# A minibinder against a HutD-family protein

The target was a bacterial protein of the HutD family, or possibly one domain of it.

Target sequence: MTTQVLRAADRTPVPWKNGGGLTREVAASPGGADGFDWRVSLADVTADGPFSVFPGIDRTLTVVEGAGMDLVVGGEHHIVDEPLWPHDFPGDRPTEGFLLGGPVVNLNVMYRRGRTRAETAVVCGTVRLMAPPGGAVLALSLDDGAILDGTDIRLDRYDAVLSEGGAPGVLRTMGQAVVITFSDV

Starting binder, a 69-residue minibinder: SAENLKMKFNPDGGYTPDEIKKIRETFSRYFPDVLHIYVEKRPGKRQIAVYALSPEGKKTFSIRFLLKD

Modelled complex:
């Protein structure tokens, strides 16, 4: 059982080719970015524009900062105008995002359709972290000062813990956190 | 425990027995010691909000998640 602390300050920002945003990878399954079964990222979106298309990938998007966006997925509008709500859509459909009231920060969970199940929850309180059997759990803090009980680990905004297998413990949030579980289908 | 969890539902949520079972299991995974919750389901959506309130009306625990097919 391995628990990793993933610090926001350690991430490499990657600008989008179109100049409309910037992505920081939080974590990915072993096997590299293009071969991942799942990937978690934070994206700063500063302009309207297309999203990259990922064959065979499903996505869950949560707006964690900003007023929201209209996601047009294969011509269908998904209005994401209330923050901290997960939204599912297929990652291999043409998708364009339109900002509703200025820049946003999105948490993105991508997972391989038919092989990986990913479940996203936005939580507040003292939360039990538990990986599904054979799977993983990731908790990302949205506020400063979260504490993993029984450890000296403190998570500030956008810091995360990742654990593969087992029950890594209890996270005491000072506001909100996102908890993502991964399991094989 | 999940079987001891008491849930109050919004009137227009249209919950099925399977949805109720999934909500109970999901909430209890994250908050096993909380025994009384309020559940809100958005009309026409799979988005679920669950919370508990203090006597002063403040949310003490909450979770937002998607019911998967």
């Amino acid at each position: 059982m391995t628990t990793q602390v993933l610090r926001a300050a350690d991430r490499t920002p990657v600008p989008w080719k179109n100049g409309g945003g910037l992505t920081r990878e939080v974590a990915a399954s072993p096997g590299g970015a293009d071969g991942f079964d799942w990937r978690v990222s934070l994206a700063d979106v500063t302009a309207d524009g297309p999203f990259s298309v990922f064959p065979g990938i499903d996505r869950t998007l949560t707006v964690v900062e900003g007023a929201g966006m209209d996601l047009v997925v294969g011509g269908e509008h998904h209005i994401v105008d209330e923050p901290l709500w997960p939204h599912d859509f297929p990652g291999d459909r043409p998708t364009e995002g339109f900002l509703l009231g200025g820049p946003v920060v999105n948490l993105n969970v991508m997972y391989r359709r038919g092989r990986t199940r990913a479940e996203t929850a936005v939580v507040c309180g003292t939360v039990r972290l538990m990986a599904p059997p054979g799977g993983a759990v990731l908790a990302l803090s949205l506020d400063d000062g979260a504490i993993l009980d029984g450890t000296d680990i403190r998570l500030d905004r956008y810091d995360a813990v990742l654990s593969e297998g087992g029950a890594p413990g209890v996270l005491r949030t000072m506001g909100q956190a996102v908890v993502i579980t991964f399991s094989d289908v | 425990s999940a079987e001891n969890l008491k849930m109050k539902f919004n009137p227009d949520g249209g919950y099925t027995p399977d949805e109720i079972k999934k909500i109970r299991e999901t909430f209890s995974r994250y908050f096993p010691d909380v025994l009384h919750i309020y559940v809100e389901k958005r009309p026409g959506k799979r988005q679920i909000a669950v919370y508990a309130l203090s006597p002063e009306g403040k949310k003490t625990f909450s979770i937002r998640f998607l019911l998967k097919d």

The site took in the target's strand and loop residues from Arg117 to Arg128, along with a neighbouring stretch from Glu82 to Asp88. The binder approached it with its first helix, the following loop, its third and fourth strands and its tail. All structures and binding changes here came from a computational model judging predicted interfaces, and none was measured. Each round made one edit to the parent, meaning the best design up to that point.

## The first helix and its loop

In round 1, changing the binder's Phe31 to Pro made it far inferior to the parent in predicted binding. Phe31, in the loop after the helix, had rested against the target's Thr126 and Val127, whereas the proline met Arg128 and Met130. Binder residues 28, 29 and 30 all lost their backbone hydrogen bonds to the target's Arg128. Proline restricts the main chain, and it probably pulled this turn out of register.

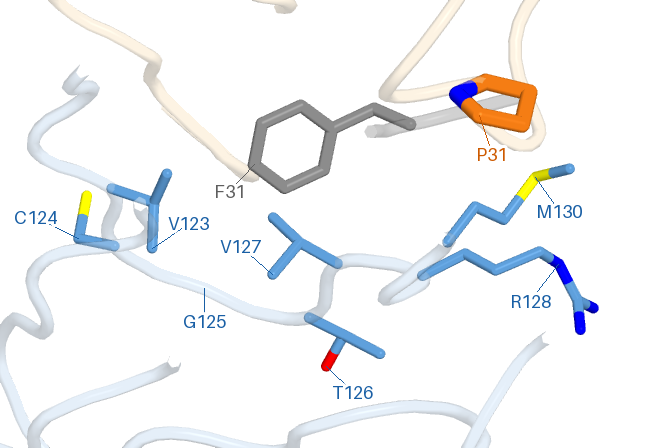
Phe31 to Pro near the target's Thr126, Val127, Arg128 and Met130, with the old side chain gray, the new one orange and target residues blue. These views use one predicted model apiece and draw its polar contacts as dashes; a bond that most other predictions lack is treated as absent in the text.

The predicted outcome of round 2, Lys21 to Glu in the binder's helix, was an improvement, and this design became the parent. Neither side chain kept up any contact with the target, so the contacts offered no explanation. The charge reversal may have acted through the binder's own fold or through longer-range electrostatics.

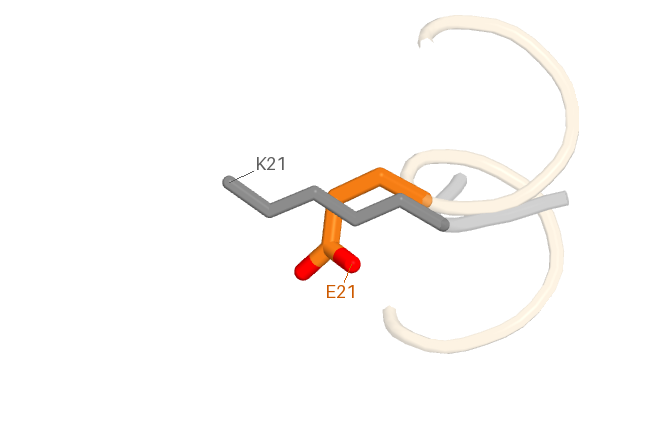
Lys21 to Glu, with no target residue near enough to draw.

Round 3 introduced Asp18 to Glu in the same helix, which probably reduced the modelled affinity, and it was not kept. Both residues stayed clear of the target. Elsewhere, the binder's Arg42 gained contact with the target's Trp85, and its Phe61 with Thr126, but neither accounted for a loss.

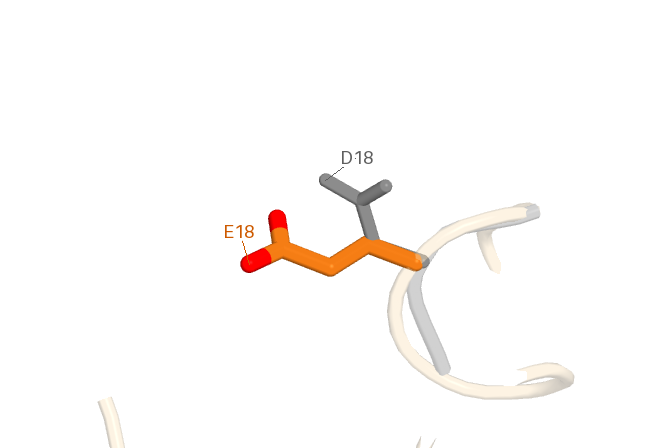
Asp18 to Glu, with no target residue within drawing range.

Predicted binding after round 4, Phe31 to His, was about unchanged, and the parent stayed. The histidine still lay against the target's Val127 and made a hydrogen bond to the Thr126 backbone. The binder's Arg46 picked up a salt bridge to the target's Asp88, while Ser28 lost its bond to Arg128. Taken with the proline, this suggested that position 31 could accept a polar ring as long as the turn largely held.

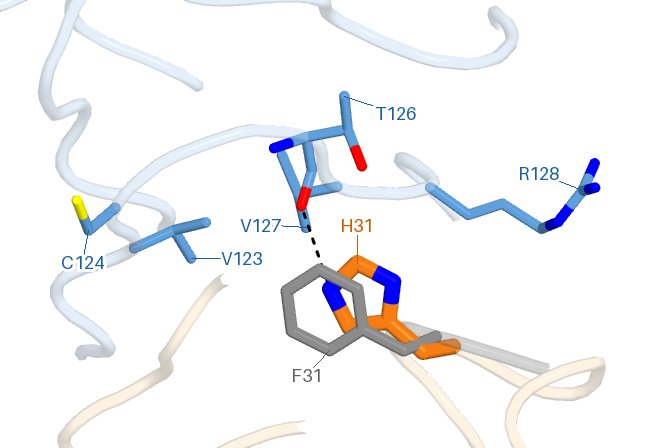
Phe31 to His beside the target's Thr126, Val127 and Arg128.

## Around the target's Cys124 to Arg128

Computed affinity improved in round 5 with Phe61 to Leu, which joined Glu21 in a new parent. By this stage Phe61, on the binder's fourth strand, only grazed the target's Cys124 and Gly125, and the leucine did the same. No new contact explained the gain, though a smaller aliphatic side chain may have sat more easily at this margin.

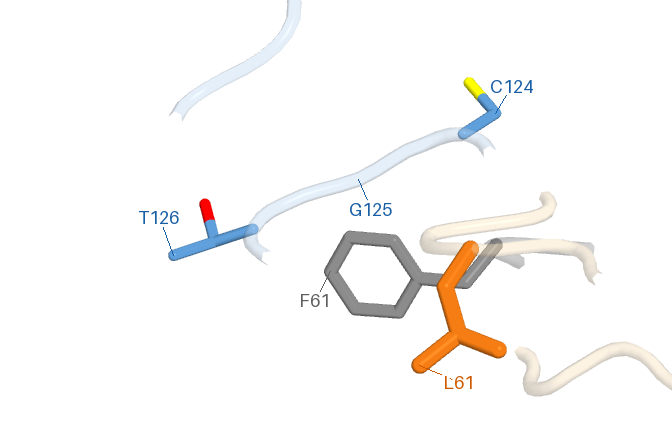
Phe61 to Leu near the target's Cys124, Gly125 and Thr126.

With Tyr30 to Ile in round 6, modelled binding appeared diminished, and the edit was dropped. At the end of the binder's helix, Tyr30 had covered the target's Ala121, Val127 and Val179 and shared a backbone hydrogen bond with Arg128. The isoleucine lay against Glu119 and Thr181 instead. The binder's Ser28 and Arg29 also lost their bonds to Arg128, and Arg29 came near the like-charged target residue Arg117. A new salt bridge from the binder's Asp33 to Arg128 evidently did not compensate. I inferred that the large ring had seated the helix on that hydrophobic patch.

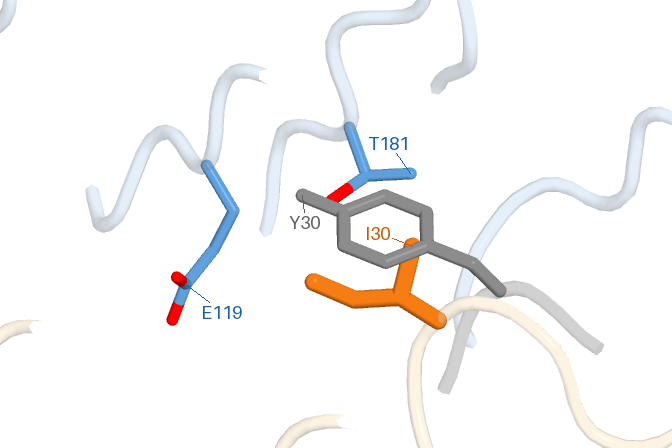
Tyr30 to Ile with the target's Glu119 and Thr181, the old binder laid onto the new pose.

In round 7, Ser28 to Tyr left the binder much inferior to the parent in predicted binding, and it was discarded. This helix position kept its backbone hydrogen bond to the target's Arg128, and the binder's Leu61 gained contact with Gly125. The contacts did not explain so large a drop, although the end of the helix may have had little room for a ring here.

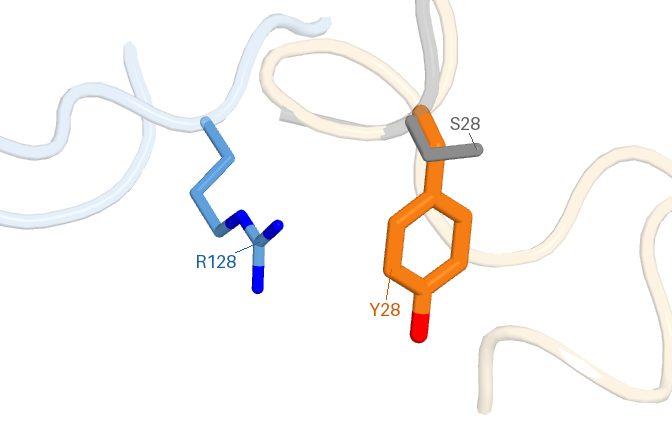
Ser28 to Tyr next to the target's Arg128.

Round 8 tried Leu61 to Val, and the computed outcome was essentially no change, so leucine remained. The valine brushed the target's Cys124 and Gly125 as before, plus Thr126, and the binder's Phe31 reached Val123. That fitted the idea that either modest aliphatic residue suited this edge better than phenylalanine.

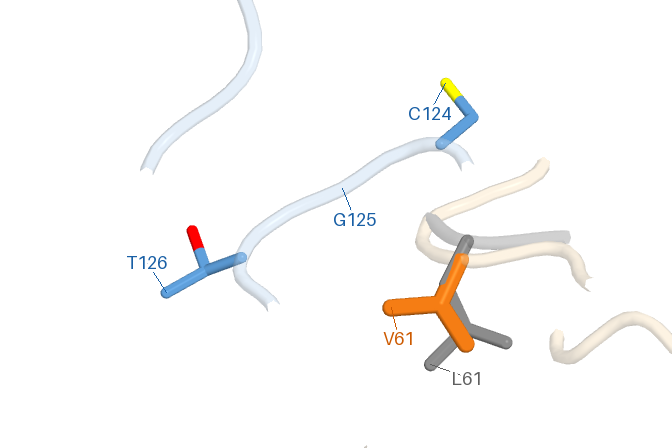
Leu61 to Val near the target's Cys124, Gly125 and Thr126.

## The strands and tail around Trp85 and Asp88

Round 9 incorporated Leu66 to Phe, which was predicted to reduce affinity sharply and was rejected. On the binder's fourth strand, both residues lay against the target's Pro86, His87 and Asp88. The differences turned up at the helix, where Ser28 and Arg29 lost their bonds to the target's Arg128, and Tyr30 left Ala121 while meeting Glu119 and Thr181. The bulkier ring may have levered the binder out of position.

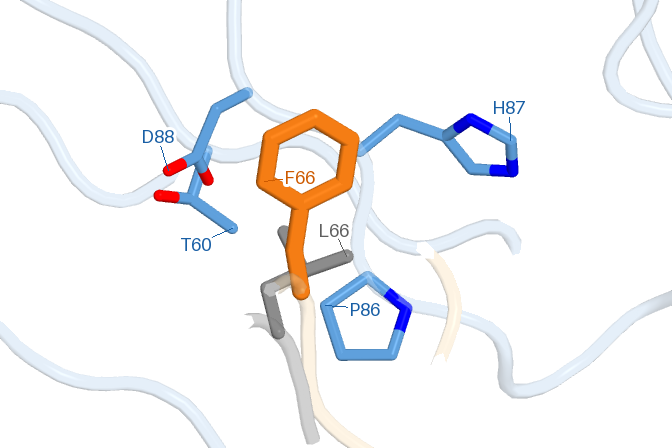
Leu66 to Phe among the target's Thr60, Pro86, His87 and Asp88.

Modelled binding after round 10, Ala49 to Val, was greatly reduced, and the parent stood. Ala49, on the binder's third strand, had sat against the target's Trp85. The variant could not be placed reliably on the target, leaving no new contacts to read. Most likely there was no space for two extra methyl groups beside the indole.

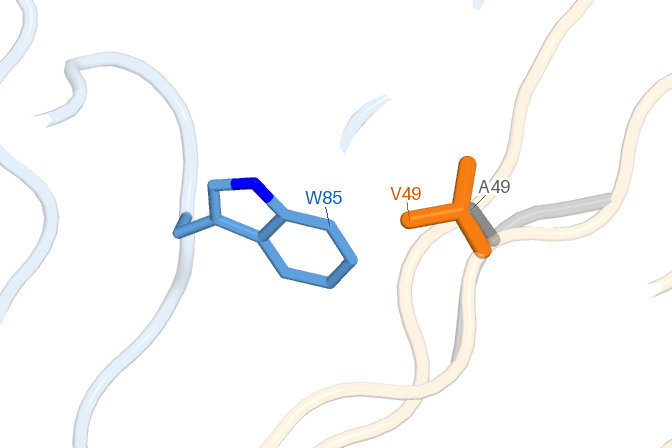
Ala49 to Val by the target's Trp85, the variant laid onto the parent's pose.

Predicted affinity was about unchanged in round 11 by Asp69 to Trp, which was not carried forward. The binder's terminal aspartate had only skimmed the target's Arg117. In the variant, residues 68 and 69 both made backbone hydrogen bonds to that arginine, while Lys68 lost its contact with Glu119. The new bonds did not involve the indole, which seemed to add little.

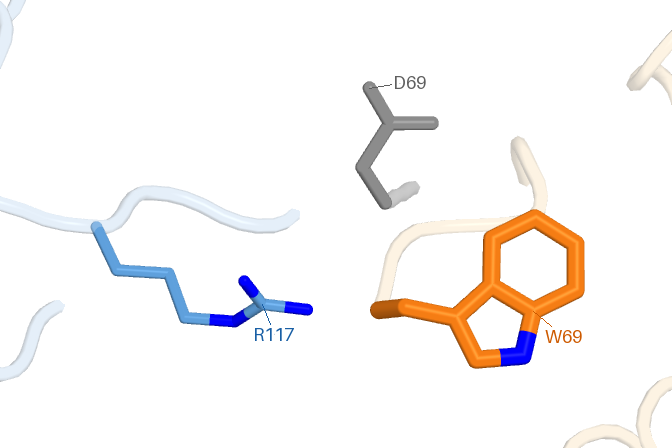
Asp69 to Trp beside the target's Arg117.

With Gln47 to Met in round 12, computed binding appeared largely unaffected, and the glutamine stayed. Both side chains leaned on the target's Trp85 from the binder's third strand. The binder's Phe31 and Leu61 gained contacts with the target's Val123 and Cys124, respectively, while Arg64 lost its hydrogen bonds to the Pro83 and Leu84 backbone. Either flexible, unbranched chain apparently covered the tryptophan adequately.

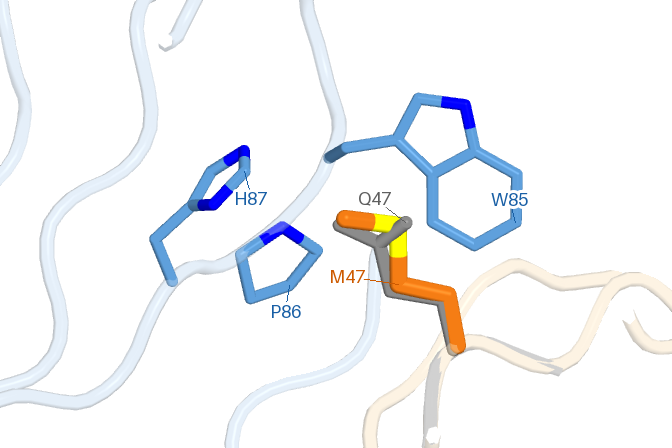
Gln47 to Met near the target's Trp85, Pro86 and His87.

In round 13, Ile48 to Tyr made the binder inferior to the parent in modelled binding, and it was set aside. Both residues were only marginally in touch with the target's Trp85, so the contacts gave no reason. Since strand side chains alternate faces, residue 48 probably pointed into the binder, where a tyrosine could have disturbed the fold.

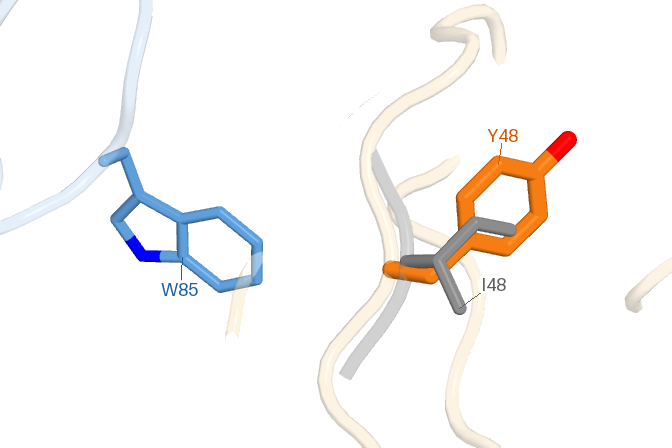
Ile48 to Tyr near the target's Trp85.

The predicted outcome of round 14, Lys68 to Tyr, was a large loss, so the lysine was retained. From the binder's tail, it had formed a salt bridge with the target's Asp88, made hydrogen bonds to Tyr111 and the Ala118 backbone, and lain along Arg117 and Glu119. The variant had no dependable placement. A rigid, neutral ring presumably could not replace a slender, positively charged chain in that polar cluster.

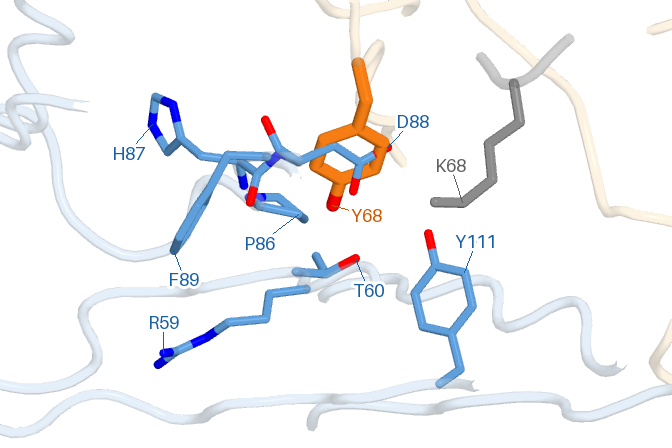
Lys68 to Tyr near the target's His87, Asp88 and Tyr111, the variant laid onto the parent's pose.

Round 15 brought in Arg64 to Gln, which was predicted to cut affinity steeply and was not adopted. On the binder's fourth strand, the glutamine preserved the backbone pairing with the target's Val122, the contact with Trp85 and the hydrogen bond to the Leu84 backbone. It gave up the salt bridge to Glu82 and the bond to the Pro83 backbone. The methionine variant had shed both bonds to that loop's backbone at no apparent cost, so the missing charge was the likelier cause.

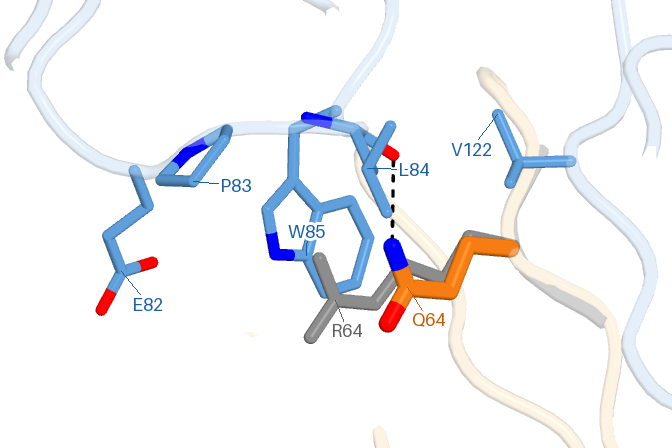
Arg64 to Gln with the target's Glu82, Pro83, Leu84, Trp85 and Val122.

## What the target wanted from a binder

The best design carried Lys21 to Glu and Phe61 to Leu. Its interface was confidently modelled, and its predicted binding was far better than that of the starting design.

Final sequence: SAENLKMKFNPDGGYTPDEIEKIRETFSRYFPDVLHIYVEKRPGKRQIAVYALSPEGKKTLSIRFLLKD

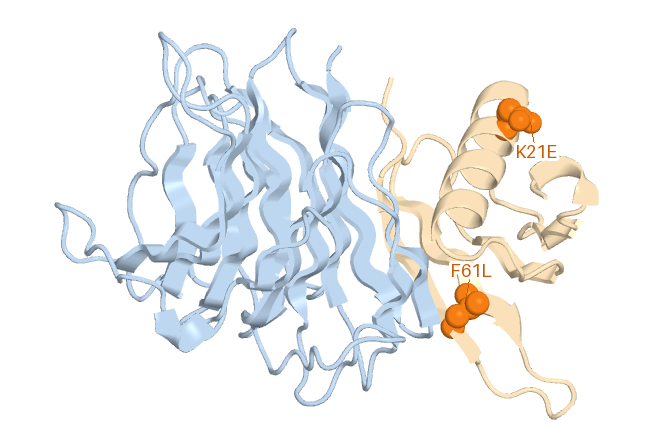
The final complex, with the target pale blue, the binder pale orange and side chains that differ from the start as orange spheres.

The predictions favored a binder whose fourth strand paired with the target's backbone, Ser62 with Cys124 and Arg64 with Val122, while Ile63 and Phe65 covered Ala121. They favored long, positive side chains at binder positions 64 and 68, facing the target's Glu82 and Asp88. At the helix end, they favored a large aromatic at 30 over Ala121, Val127 and Val179, with the backbone bonds to Arg128 largely intact.

Away from those anchors, the model preferred glutamate to lysine at binder position 21, and leucine or valine at 61. It tolerated histidine at 31, methionine at 47 and tryptophan at 69. The things to avoid were proline at 31, loss of either positive anchor, and added bulk at Ser28, Ile48, Leu66 or, against the target's Trp85, Ala49.